Client: Which surface of the target does this minibinder cover?

Consultant: The target is DNA polymerase subunit beta from the TACK group. The binder's second and third helices cover a largely hydrophobic helix face and the strand beside it, with charged residues around the rim. All the structures and binding effects we discuss are computed, and none is measured.

Client: Here is the target sequence: MEGVLAILLFGSTARDQPLARDIDICIVAPRIGDKASLLLKALSKVRRPGYDIWLFEELPLYMKVEVIRNHRVLHCRRLEELYDYFANIMALWRDQEVRIRRYSRLLKS

And here is the 81-residue starting binder: SVLEMYEKLIKDLEKFIAELEKEKAKAGPKYRTFLYIVIRILRILLEESTRGYNENPDEKDVLRLMKIFEETKELKAEESQ

Predicted starting complex, target first:
């Protein structure tokens, strides 16, 4: 399917609410043309027992980071492109984390 | 007309999304995750329908969107059993 960069598997141990699942499938599709059709197909194919499906681009940043840290690649069109994309997201997270930590230290002093 | 098809689709999408948001609020974690994804699909359809209606009405496009909507409702109905 054009626009799908990767399909990832990641563990359920990092999930709180509203998610209770054994196995999570995350689709990485930064340039997908028909998101609705993609999600519908994926949901119909992998909704069988205990599988949940996510679109990576719709996740909040902290969840994107969790997926990046704890995943297995089931399918990937270009692995270098995937990990460059992940690196950009991790850089954004590190900038945010550093700012939060410095602000927290200033408040405690 | 094509515009009337978009208007009906938009209205039906808004109604169904509202119903599913209420159902999601009461759902256990696994069914809630399923409903979250279904609602995401529906909101994408709503965005595309609204854009088509306002900017570029096209019969083939609205028929495609209506088909995805019907298939999404069928999938939701199967999971509810």
């Amino acid at each position: 399917m054009e626009g799908v960069l990767a399909i990832l598997l990641f563990g359920s141990t990092a999930r709180d609410q509203p998610l209770a699942r054994d196995i999570d499938i995350c689709i990485v599709a930064p340039r997908i043309g028909d998101k609705a059709s993609l999600l519908l197909k994926a949901l119909s194919k992998v909704r069988r027992p205990g599988y949940d499906i996510w679109l990576f681009e719709e996740l909040p940043l902290y969840m994107k980071v969790e997926v990046i840290r704890n995943h297995r690649v089931l399918h990937c069109r270009r692995l270098e492109e995937l990990y460059d994309y992940f690196a950009n997201i991790m850089a954004l997270w590190r900038d945010q984390e550093v700012r939060i930590r410095r602000y927290s230290r200033l408040l405690k002093s | 007309s094509v515009l009337e098809m978009y208007e009906k689709l938009i209205k039906d999408l808004e109604k169904f999304i509202a119903e599913l948001e209420k159902e999601k609020a009461k759902a256990g974690p696994k069914y809630r995750t399923f409903l979250y994804i279904v609602i995401r699909i529906l909101r994408i359809l709503l965005e595309e329908s609204t854009r088509g209606y306002n900017e570029n009405p096209d019969e083939k496009d609205v028929l495609r969107l209506m088909k995805i909507f019907e298939e999404t409702k069928e999938l939701k109905a199967e999971e509810s059993q």

What does Arg32Lys, in the binder's second helix, do?

Consultant: It is predicted to be neutral. Neither side chain keeps a steady contact with the target, and the positive charge is preserved. Binder Ile37 picks up a contact with target Leu39, but the start remains the best design so far.

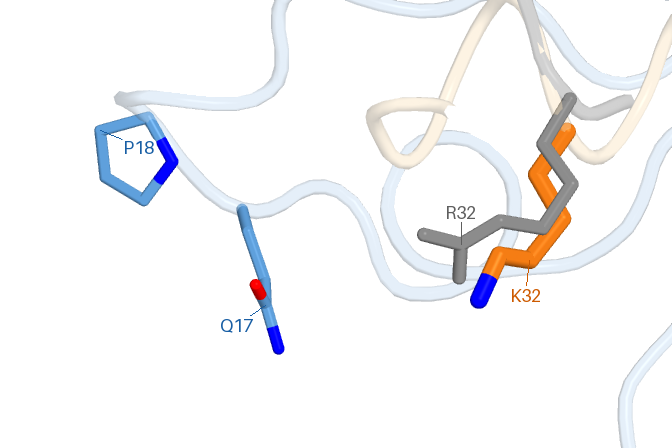
Arg32Lys is shown near target Gln17 and Pro18, with the old side chain gray, the new one orange and target residues blue. These views use one predicted model apiece and draw its polar contacts as dashes; the text follows the consensus of the predictions, so the two can differ.

Client: What about Ile68Thr, in the third helix?

Consultant: Predicted affinity increases, and this becomes the best design so far. Isoleucine only grazes target Asp34, Ala36, Ser37 and Leu40, whereas threonine rests against Ala36. A smaller, more polar side chain may suit this partly polar spot. Elsewhere, binder Arg40 trades its salt bridge with target Glu58 for a hydrogen bond to the backbone of target Ile53.

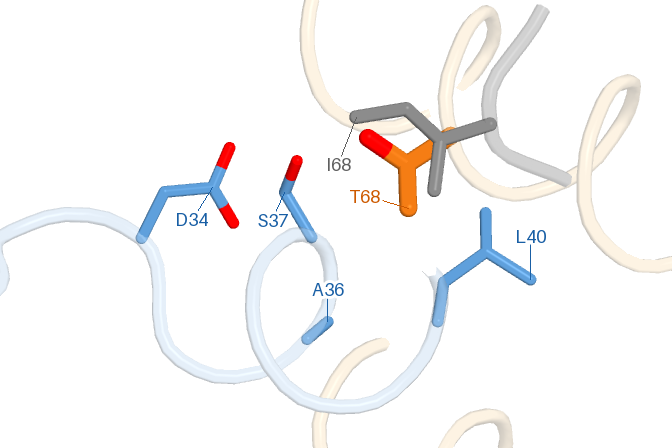
Ile68Thr is shown with target Asp34, Ala36, Ser37 and Leu40.

Client: And Glu47Arg, in the second helix?

Consultant: Predicted affinity increases greatly. The glutamate sits close to target Glu58, a like charge, while arginine forms a salt bridge with it, and binder Ile44 gains contact with Glu58 too. The arginine is near the positive target Lys35, but turning repulsion into attraction at Glu58 seems to outweigh that. The edit is carried forward with Thr68.

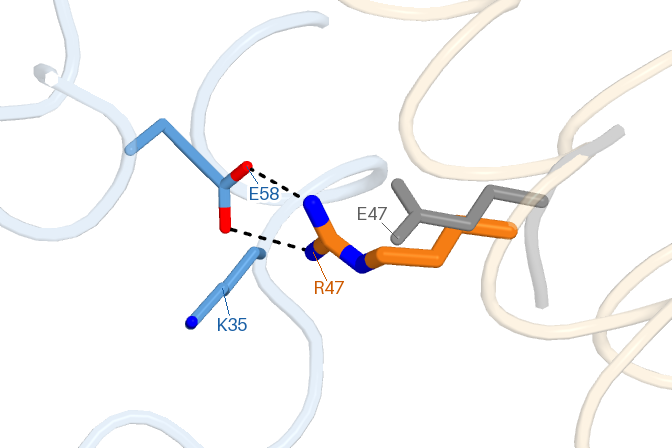
Glu47Arg is shown with target Lys35 and Glu58.

Client: How does Thr68Lys fare?

Consultant: It is predicted to be strongly deleterious, so Thr68 stays. Threonine sits against target Ala36, but with lysine the binder cannot be placed on the target with confidence, leaving no new contacts to interpret. Perhaps a long, charged side chain is hard to accommodate there.

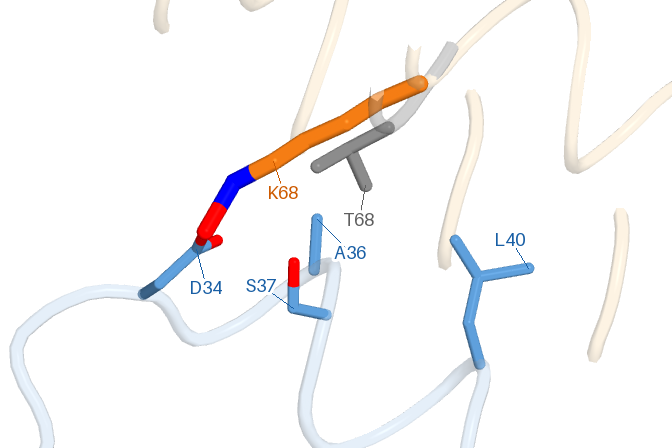
Thr68Lys is shown with target Asp34, Ala36, Ser37 and Leu40.

Client: What happens with Glu78Gln, near the end of the third helix?

Consultant: Predicted affinity is about unchanged. A salt bridge with the target's Arg47 becomes a hydrogen bond to the same residue, which suggests that this negative charge is dispensable. The edit is not kept.

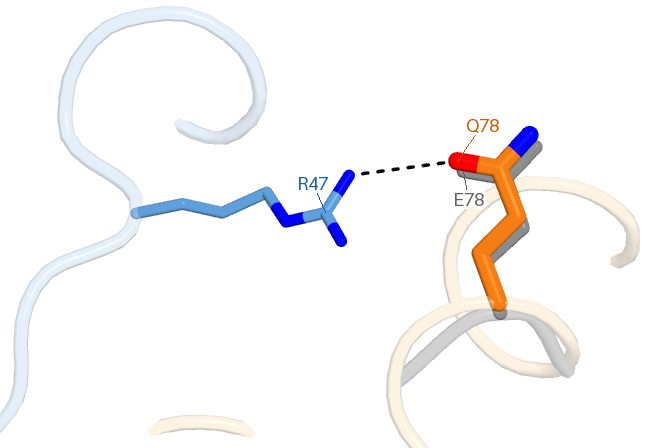
Glu78Gln is shown with target Arg47.

Client: And Phe34Leu, in the second helix?

Consultant: This variant is predicted to be neutral. Both side chains lie against target Leu43, so a smaller hydrophobic group apparently serves as well as the ring. Binder Thr33 gains contact with target Asp22, while binder Leu75 loses contact with target Arg47. Phe34 stays.

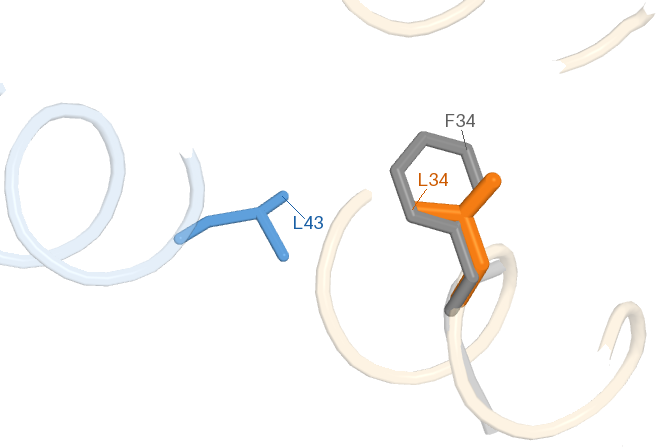
Phe34Leu is shown with target Leu43.

Client: What does Leu63Glu do in the third helix?

Consultant: It leaves predicted affinity about where it is. The chemical change is substantial, but neither residue steadily touches the target, which probably explains the tolerance. The best design so far keeps leucine.

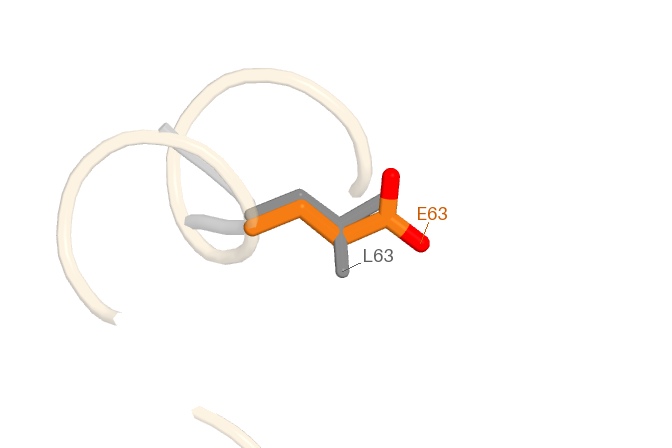
Leu63Glu is shown, with no target residue close enough to draw.

Client: What about Glu71Leu together with Glu79Gln, both in the third helix?

Consultant: The pair is predicted to be neutral and is not carried forward. Binder position 71 only brushes target Leu40 with either side chain. At 79, glutamine gives up a salt bridge with target Arg47 and finds no steady replacement. Binder Thr33 again gains target Asp22, and binder Leu75 loses target Arg47. The separate effects of the two edits are unknown.

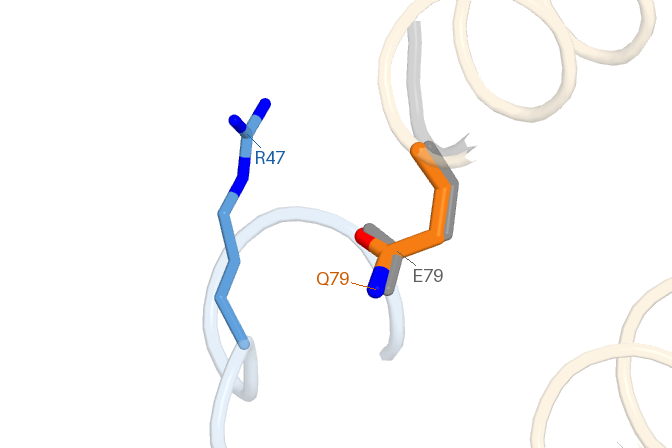
Glu79Gln is shown with target Arg47.

Client: What about Tyr36Arg in the second helix together with Glu79Arg in the third?

Consultant: Together they are predicted to be beneficial, and both enter the best design so far. Binder Tyr36 leans on target Trp54, whereas Arg36 forms salt bridges with target Asp22 and Asp52. Binder Arg79 replaces the salt bridge to target Arg47 with hydrogen bonds to the backbone of target Leu43, Ser44 and Val46. Binder Leu75 and Glu78 also lose their contacts with target Arg47, while binder Thr33 gains target Asp22.

Arginine plausibly suits both an acidic patch and the carbonyls exposed at a helix end, but neither edit can take the credit alone.

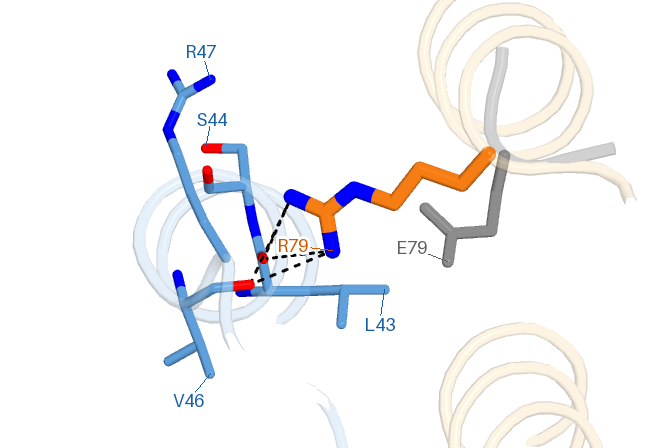
Glu79Arg is shown with target Leu43, Ser44, Val46 and Arg47.

Client: How does Arg47Tyr in the binder compare?

Consultant: Predicted affinity decreases, so the arginine stays. Tyrosine makes no steady target contact, and losing the salt bridge with target Glu58 is a likely cause. Other contacts shift too: binder Arg40 loses its bonds to target Asp52 and Ile53, binder Arg36 leaves target Asp22 and gains Ile53 and Trp54, and binder Lys30 meets target Gly50.

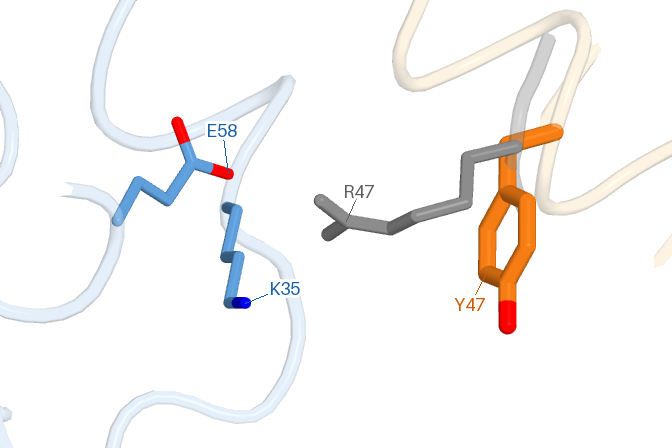
Arg47Tyr is shown with target Lys35 and Glu58.

Client: And Arg40Lys, in the middle of the second helix?

Consultant: Predicted affinity holds steady. Like arginine, lysine forms a salt bridge with target Asp52, hydrogen bonds to the Ile53 backbone and lies against Trp54. It loses contact with target Leu39, which binder Ile37 picks up. Either long, positive side chain seems adequate, and Arg40 is retained.

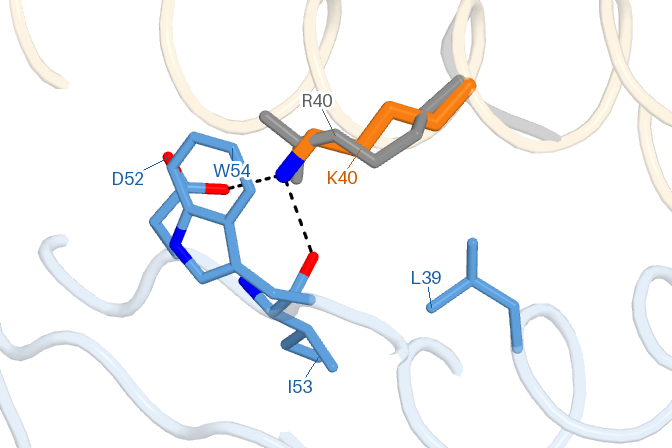
Arg40Lys is shown with target Leu39, Asp52, Ile53 and Trp54.

Client: What about Arg40Ile?

Consultant: That edit is predicted to be deleterious and is dropped. Isoleucine only skims target Leu39 and keeps none of the contacts with Asp52, Ile53 or Trp54. Binder Thr33 and Arg36 also lose contacts with target Asp22. Set beside lysine, this suggests that the position needs reach and a positive, hydrogen-bonding tip.

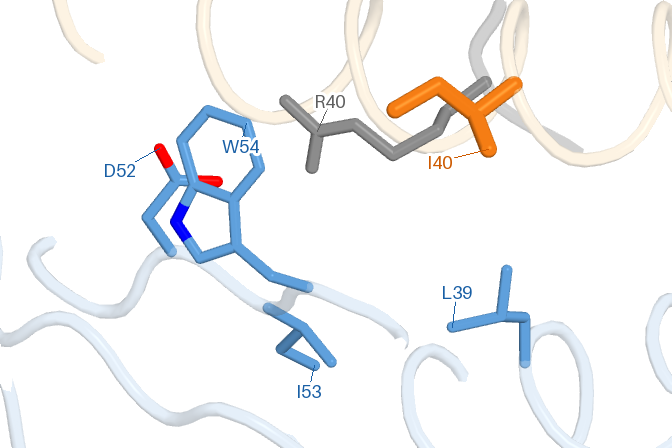
Arg40Ile is shown with target Leu39, Asp52, Ile53 and Trp54.

Client: What does Thr68His do?

Consultant: It is predicted to be neutral, and Thr68 stays. Histidine exchanges the contact with target Ala36 for one with Ser37 and a hydrogen bond to Asp34. Small size therefore seems inessential. Threonine and histidine are both polar and largely uncharged, which may be what separates them from isoleucine and lysine.

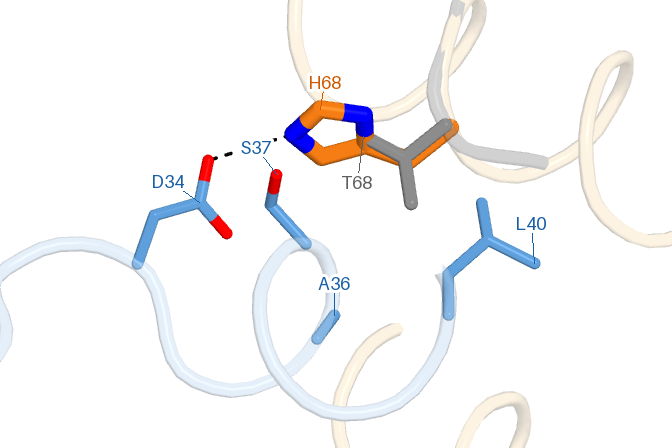
Thr68His is shown with target Asp34, Ala36, Ser37 and Leu40.

Client: And Ile37Asn, in the second helix?

Consultant: There is little change in predicted affinity. Isoleucine nestles against target Leu43, Asp52 and Ile53. Asparagine keeps the Leu43 contact and hydrogen bonds to the backbone of target Tyr51 and Ile53. An amide can both donate and accept at a strand edge, which may offset the lost packing. Ile37 is kept.

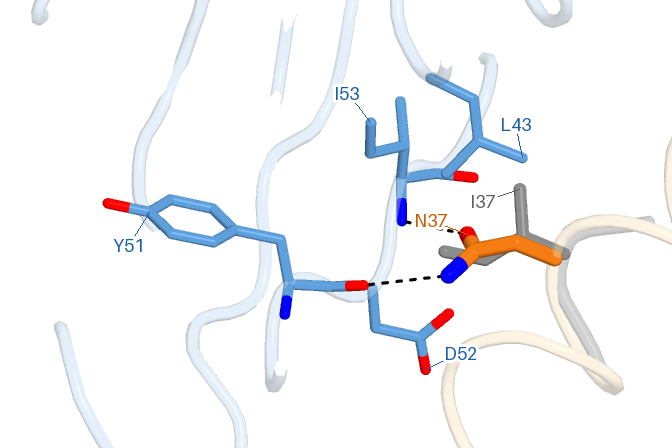
Ile37Asn is shown with target Leu43, Tyr51, Asp52 and Ile53.

Client: How do Arg36Lys and Ile37Gln fare together?

Consultant: The variant is predicted to be neutral, so neither edit is adopted. Binder Lys36 keeps the salt bridge with target Asp52 but loses the one with Asp22. Binder Gln37 touches target Leu43 and Asp52 and makes the same backbone hydrogen bonds as asparagine. Both edits may be harmless, or their effects may cancel.

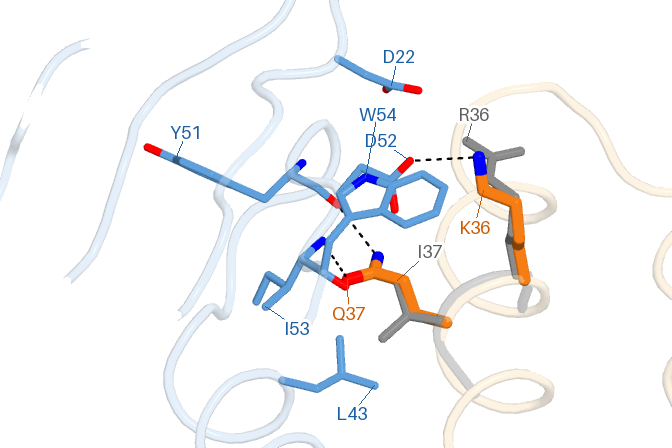
Arg36Lys and Ile37Gln are shown with target Asp22, Leu43, Tyr51, Asp52, Ile53 and Trp54.

Client: What about Ile37Lys?

Consultant: Predicted affinity decreases sharply, and Ile37 stays. Lysine still touches target Leu43 and Asp52 and hydrogen bonds to the Tyr51 backbone, but it no longer engages Ile53. Binder Thr33 loses its contacts with target Asp22 and Asp52, while binder Arg79 gains one with target Arg47. Since the uncharged amides are tolerated, the cost may come from partly burying a charge beside Leu43 and unsettling nearby contacts.

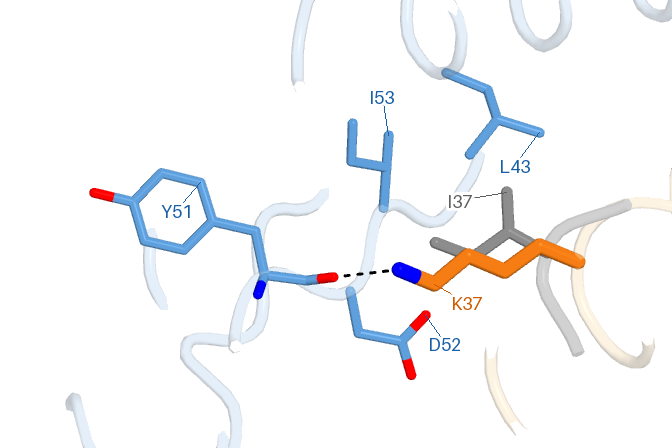
Ile37Lys is shown with target Leu43, Tyr51, Asp52 and Ile53.

Client: Which design ranks best overall?

Consultant: The one carrying Tyr36Arg, Glu47Arg, Ile68Thr and Glu79Arg. Its predicted affinity is far higher than that of the start, and its interface is modelled with confidence.

Its sequence is: SVLEMYEKLIKDLEKFIAELEKEKAKAGPKYRTFLRIVIRILRILLRESTRGYNENPDEKDVLRLMKTFEETKELKAERSQ

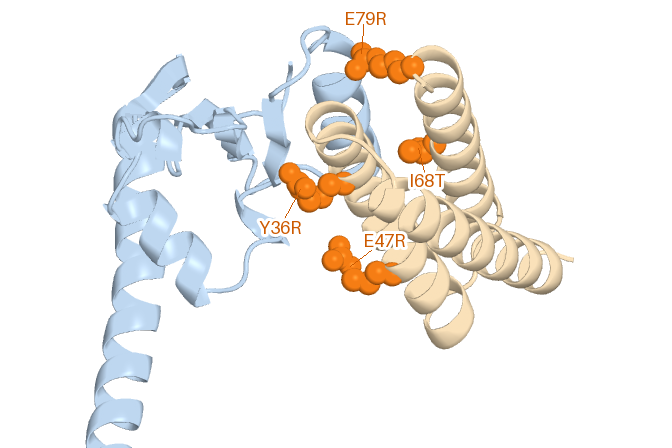
The whole final complex is shown with the target pale blue, the binder pale orange and the side chains that differ from the start as orange spheres.

Client: So what does this target want from a binder?

Consultant: The predictions favor a hydrophobic center with well-placed positive side chains around it. Binder Phe34, Ile37, Ile41, Ile44, Leu45 and Leu75 cover the target helix around Ala36, Leu39, Leu40 and Leu43. Of these, only 34 and 37 are varied: leucine is tolerated at 34, and an amide that bonds to the target strand at 37.

Around that center, they favor arginine at binder 47 facing target Glu58, arginine or lysine at 40 reaching target Asp52 and the Ile53 backbone, and threonine or histidine at 68. Arginines at binder 36 and 79 are favored as a pair, one meeting target Asp22 and Asp52 and the other the backbone at the end of the target helix. Binder positions 32, 63 and 78 tolerate the edits tried.

On the binder, the predictions argue against glutamate or tyrosine at 47, isoleucine at 40 or 68, and lysine at 37 or 68. Positive charge appears to help only where the target offers it a suitable partner and room.